Designing a minibinder for an Endozoicomonas DUF3081 protein

A tyrosine on a loop is the landmark of this site on the DUF3081 domain-containing protein from Endozoicomonas. The site also takes in a largely nonpolar helix face and a strand bearing two aromatic residues, and the design set against it is a 71-residue minibinder. Structures and binding changes alike are computed predictions, not laboratory measurements.

Target sequence: MDHHVDIQKCLVAFARILEKGERLEDSYLLDGITARSMDDGYTVTLSNRDCLLTIYFHNKFGLESTSQTTMDTFIKHLYQIAEQ

Starting binder: QNFTVEMKKGSPLYEEIKELAKKALEKDYLEIFKYLVSLLGKKEATEEDLERIERIREVLEGKLPEFRFRQ

The two are predicted to dock like this:
């Protein structure tokens, strides 16, 4: 529940944002979600105004949010993008 | 320092990386999938990235075990 983020779905969402989103300077934007790859070649981020998901190697991640509600909404949105 | 290759949508390299990522996901090679997806989001692929892509091809062909794609 509180630690259960489906990282595979989040990465699929990342790939979909790259495919369908608008290219900005160093990122892609789709439906208010910004996808960015870090220079280390392994770290990606997904963010909106309220949340930042950072995905590291070995299925590790960091998630920062303004509230539990904004976090749950953000993760649900990522899963919906992954399923499109 | 080293030369780089632009990661441009529609380029042969970009399209190949997309195809490799699809295969990696199908095989449940999540670390490879994550690396390739991350690479698609970069502006440029480095010489090291190109070498790693070659190892990924070998992993997906069954010539190397999964963990050998990274250096």

The binder's second helix supplies most of the starting contacts. Its F33 and V37 lie against the target helix, while its E31 and K34 reach the stretch from target Y56 to H58. From the third helix, binder R52 hydrogen bonds to the landmark tyrosine, Y42. Each mutant is made from the best design so far, the baseline, and compared with it.

The double mutant S38E/K43E comes out behind in the prediction. Binder S38, in the second helix, hydrogen bonds through its backbone to target S37 and also bonds to the backbone of target G41, while loop residue K43 only grazes target R23 and E25. The mutant cannot be placed reliably. Glutamate may be too bulky for the serine's spot, but the two swaps cannot be judged separately, and neither is kept.

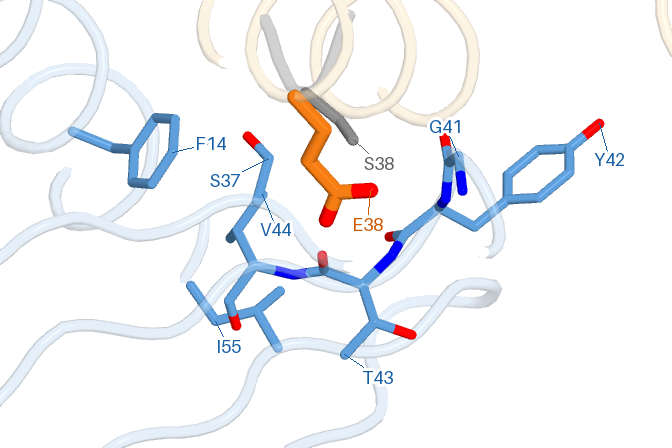
S38E laid onto the baseline pose near target S37, G41 and Y42, with the old side chain gray, the new one orange and target residues blue. Throughout, dashed lines are the polar contacts of just the one model drawn; the discussion ignores those that don't recur across predictions.

With V37I/R70P, predicted affinity is higher. In the second helix, valine touches target F14 and A15, and isoleucine, one carbon larger, reaches L11 too. In the binder's tail, R70 skims target Y42 and H58, whereas proline skims F57 and H58. Binder K34 also picks up target I55, and binder F69 picks up target F57. Fuller nonpolar packing is a plausible cause, though the credit belongs to the pair, and both enter the baseline.

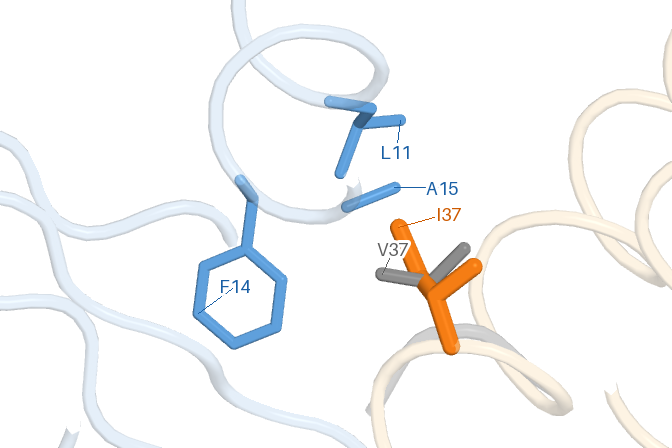
V37I beside target L11, F14 and A15.

Y29K brings a predicted gain and is carried forward. The position lies in the loop just before the second helix, and neither tyrosine nor lysine makes lasting contact with the target, so the contacts do not explain this result.

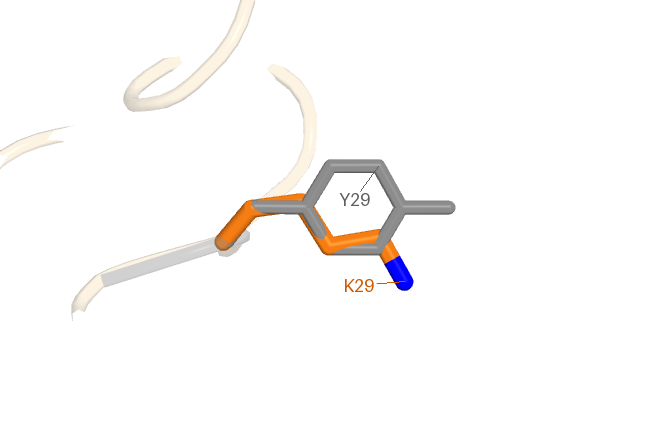
Y29K, with no target residue near enough to draw.

F33D produces a large predicted loss. The phenylalanine rests against target L11 and V12, and with aspartate the model finds no dependable binding arrangement. A short, charged side chain probably pays to shed its water against this greasy patch and gets little back. F33 stays.

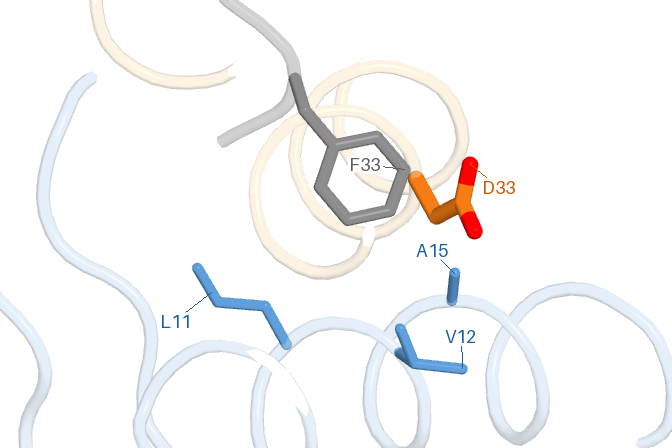
F33D laid onto the baseline pose, facing target L11, V12 and A15.

For I37G, the predicted effect is strongly negative. Isoleucine covers target L11, F14 and A15, whereas the glycine mutant has no trustworthy placement. Removing the side chain likely leaves a hole, and glycine may also loosen the helix.

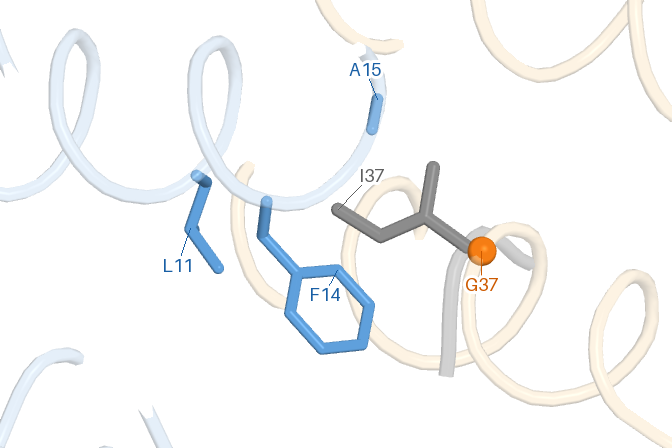
I37G with target L11, F14 and A15.

I37A comes out far behind in the prediction, again with its position on the target uncertain. Alanine suits a helix well, so this points to lost bulk against target L11, F14 and A15 as the problem the two small residues share. The baseline keeps I37.

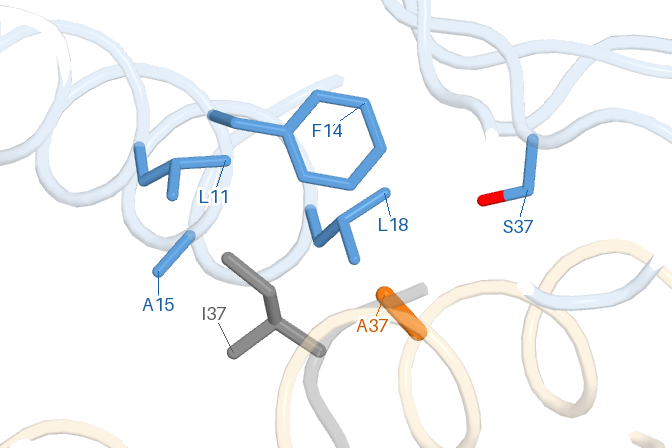
I37A among target L11, F14, A15, L18 and S37.

K34Q makes predicted affinity much higher and joins the baseline. The lysine lies along target L11, I55, Y56 and F57 and hydrogen bonds to the backbone of Y42. Glutamine retains L11, F57 and that bond, and adds bonds to the backbones of I55 and Y56. Its amide both donates and accepts hydrogen bonds, which probably suits this exposed backbone better than lysine's donor-only tip. Nearby, binder E31 now bonds to target H58 itself instead of its backbone, binder S38 meets target Y42, and the backbone of binder G41 bonds to target R23.

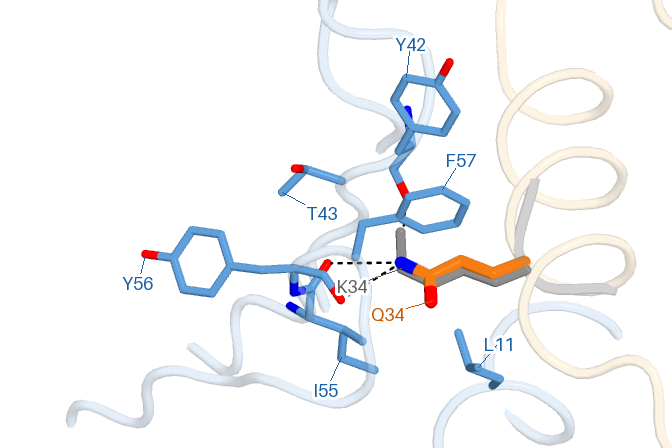
K34Q amid target L11, Y42, I55, Y56 and F57.

Y14K/L25I, a pair of swaps in the first helix, gives a large predicted loss and is dropped. Y14 brushes target L18 and Y28, and lysine brushes only Y28. L25 contacts target Q8 and V12, and isoleucine retains only Q8. Binder K9 also loses target Y28 and its hydrogen bonds to the backbones of L18 and E19. This side of the binder seems to shift, and either swap could be responsible.

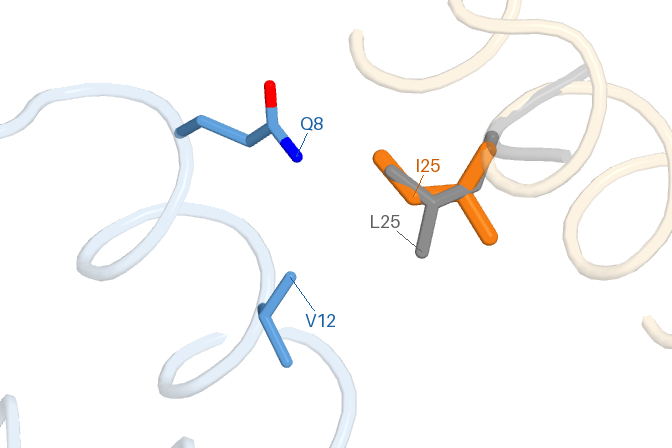
L25I next to target Q8 and V12.

K43R leaves predicted affinity about the same. The loop lysine sits at the fringe of target R23, E25 and D26, while arginine settles against R23, bringing two positive charges together. Added contact and repulsion may cancel, and K43 remains.

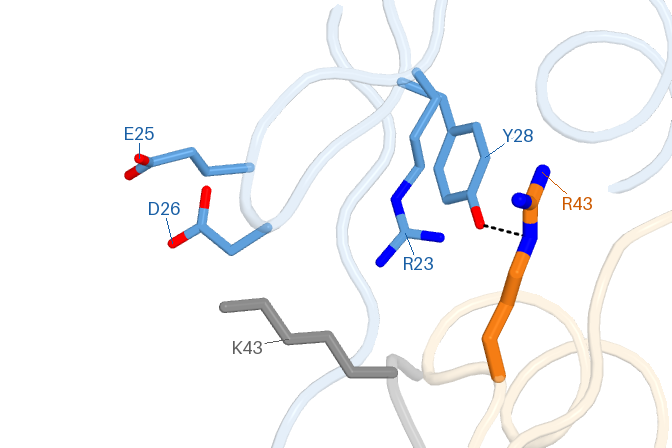
K43R near target R23, E25, D26 and Y28.

With F33G, predicted affinity is much lower. Glycine gives up the ring's contacts with target L11 and V12. Binder L25 trades target Q8 for L11, binder L30 loses L11, and binder G41 loses its bond to target R23. No charge is introduced here, so losing the ring appears costly in itself.

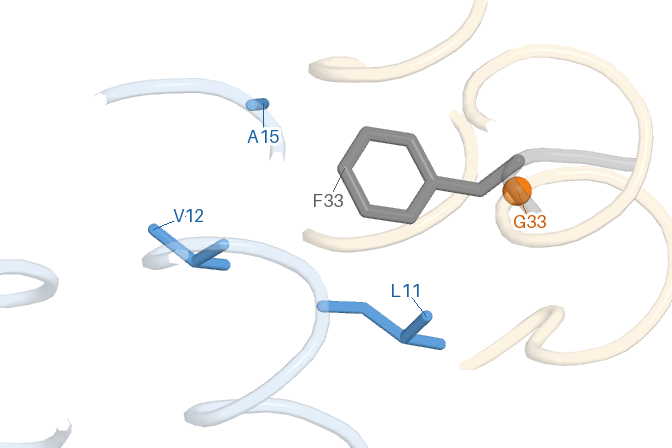
F33G opposite target L11, V12 and A15.

Y35F comes out level in the prediction. Either ring at this second-helix position leans on target Y42, suggesting that the hydroxyl adds little. The baseline retains tyrosine.

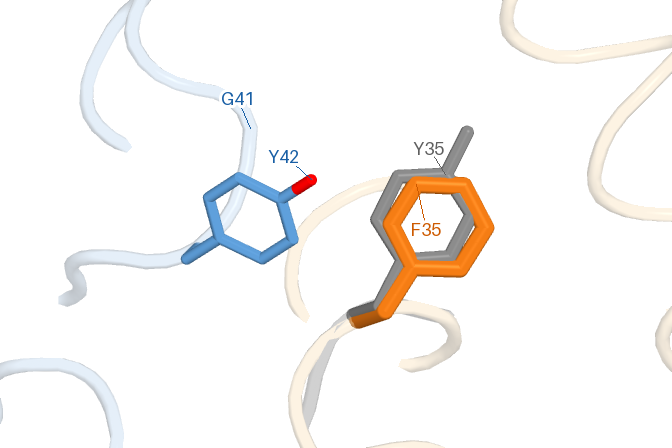
Y35F beside target G41 and Y42.

The predicted effect of K9Y/E31Y is strongly negative. Binder K9, in a loop, touches target Y28 and bonds to the backbones of L18 and E19, at a helix end where free carbonyls would welcome a positive charge. Tyrosine lies against target R23 instead. At binder position 31, tyrosine still touches target F57 and H58 but lacks glutamate's hydrogen bond to the histidine. Binder K43 gains bonds to the backbones of target L24 and E25, while binder G41 loses its bond to R23. The lost polar contacts may explain the result, but neither swap is isolated, and both are discarded.

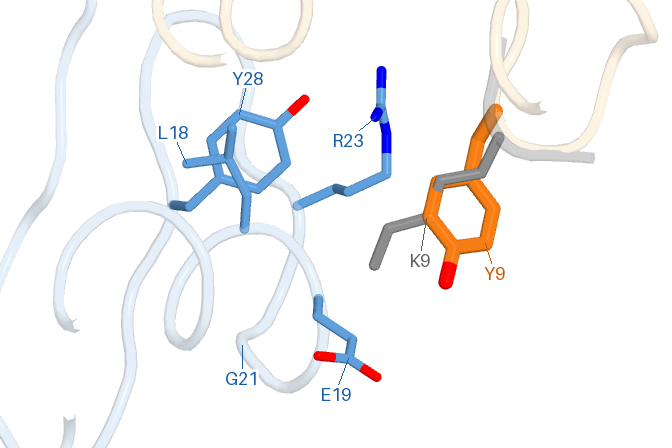
K9Y with target L18, E19, G21, R23 and Y28.

F33K falls far behind the baseline in the prediction. Lysine hydrogen bonds to target Q8 instead of covering L11 and V12. Binder L25 loses target Q8, binder L30 loses L11, and binder Q34 loses its bond to the I55 backbone. With an acid, a base and glycine all faring poorly, this position seems to need nonpolar bulk.

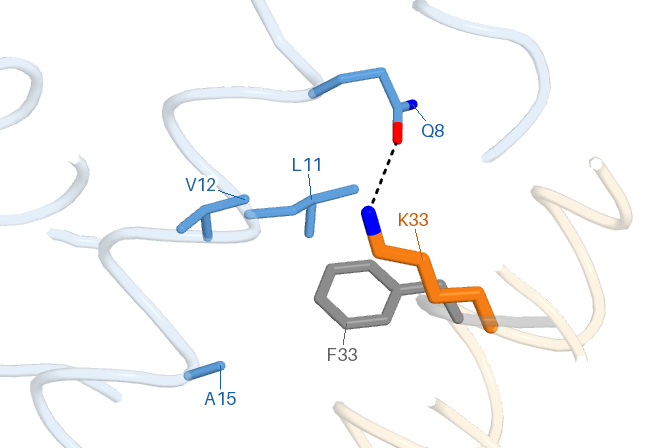
F33K near target Q8, L11, V12 and A15.

R52L has essentially no predicted effect and is not adopted. Arginine hydrogen bonds to target Y42, and leucine makes no consistent contact, so that bond from the third helix looks dispensable.

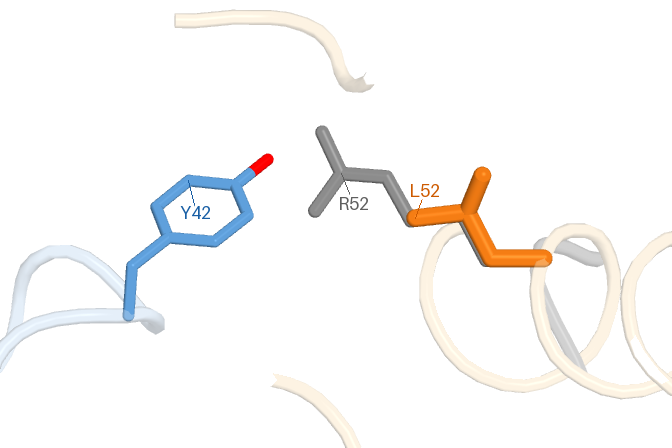
R52L and target Y42.

Q34R brings a large predicted loss. Arginine touches target L11, Y42, I55, Y56 and F57 and keeps the bond to the Y42 backbone, but lacks those to I55 and Y56. Binder Y35 and S38 also come away from target Y42, and binder I37 from L11. Like lysine, arginine cannot accept a hydrogen bond with its side chain, and its bulk may push its neighbours off the surface. Q34 stays.

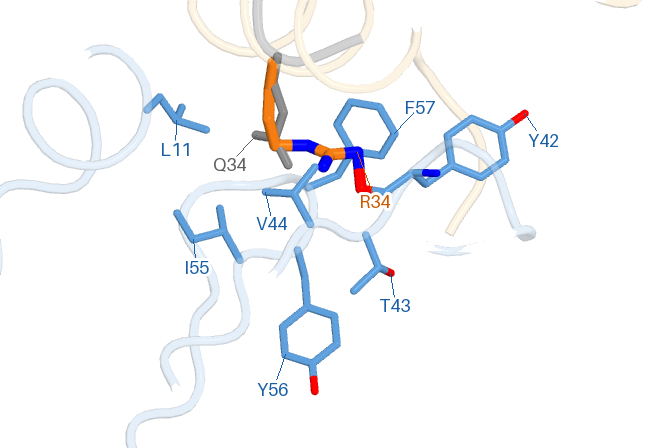
Q34R surrounded by target L11, Y42, I55, Y56 and F57.

For F69L, predicted affinity is about unchanged. The phenylalanine in the binder's tail touches target Y42 and F57, and leucine holds on to neither. Binder E31 gains packing against target H58, while binder Q34 loses F57. The ring's contacts appear to count for little, and the baseline stands.

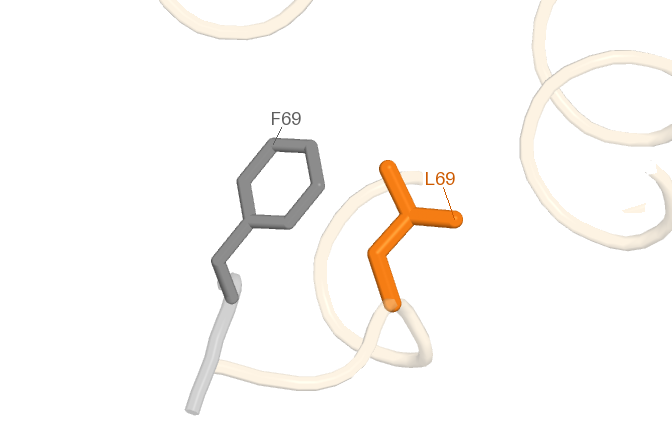
F69L, with the old binder laid onto the new pose and no target residue close enough to draw.

F69W roughly ties with the baseline in the prediction and is not kept. Tryptophan meets target Y42 and F57 just as phenylalanine does, so the larger ring apparently finds nothing more to use.

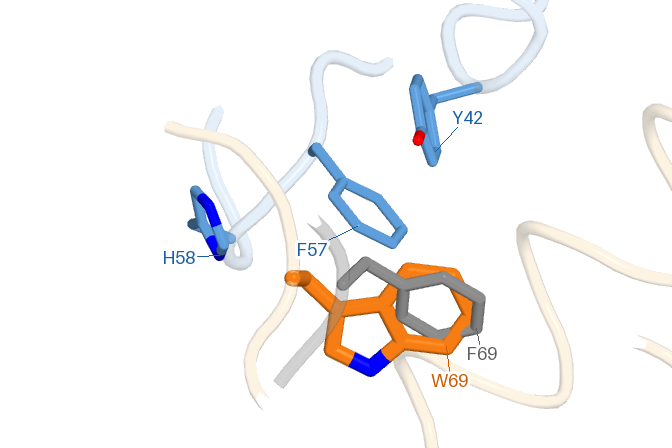
F69W alongside target Y42, F57 and H58.

The best design overall carries Y29K/K34Q/V37I/R70P. Its predicted affinity is much higher than that of the starting binder, and its interface is modelled with confidence.

Final binder: QNFTVEMKKGSPLYEEIKELAKKALEKDKLEIFQYLISLLGKKEATEEDLERIERIREVLEGKLPEFRFPQ

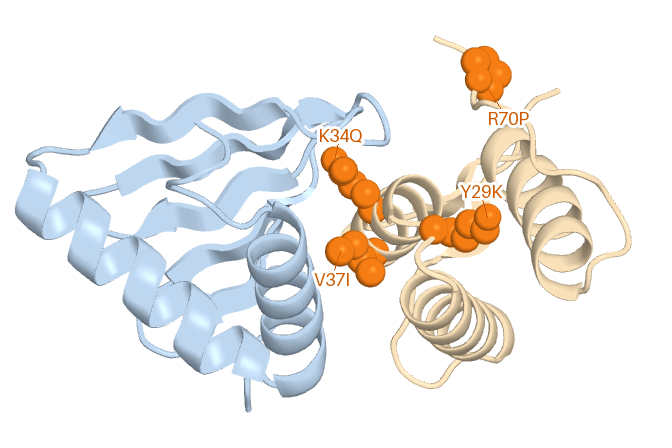
The final complex, with the target pale blue, the binder pale orange and the side chains of Y29K/K34Q/V37I/R70P as orange spheres.

Against this target, the predictions favor a binder helix that combines nonpolar packing with hydrogen bonds to the target's backbone. Binder positions 33 and 37 call for substantial hydrophobic side chains, here phenylalanine and isoleucine, over target L11, V12, F14 and A15. Position 34 does best with glutamine, whose neutral amide reaches the backbones of target Y42, I55 and Y56. Lysine is preferred to tyrosine at 29, for no visible reason. Binder K9, Y14, L25, E31 and S38 are sensible to preserve, though that evidence comes only from paired swaps, while positions 35, 43, 52 and 69 tolerate the single swaps tried. The choices to avoid are charge or glycine at 33, very small residues at 37, and long, positively charged side chains at 34.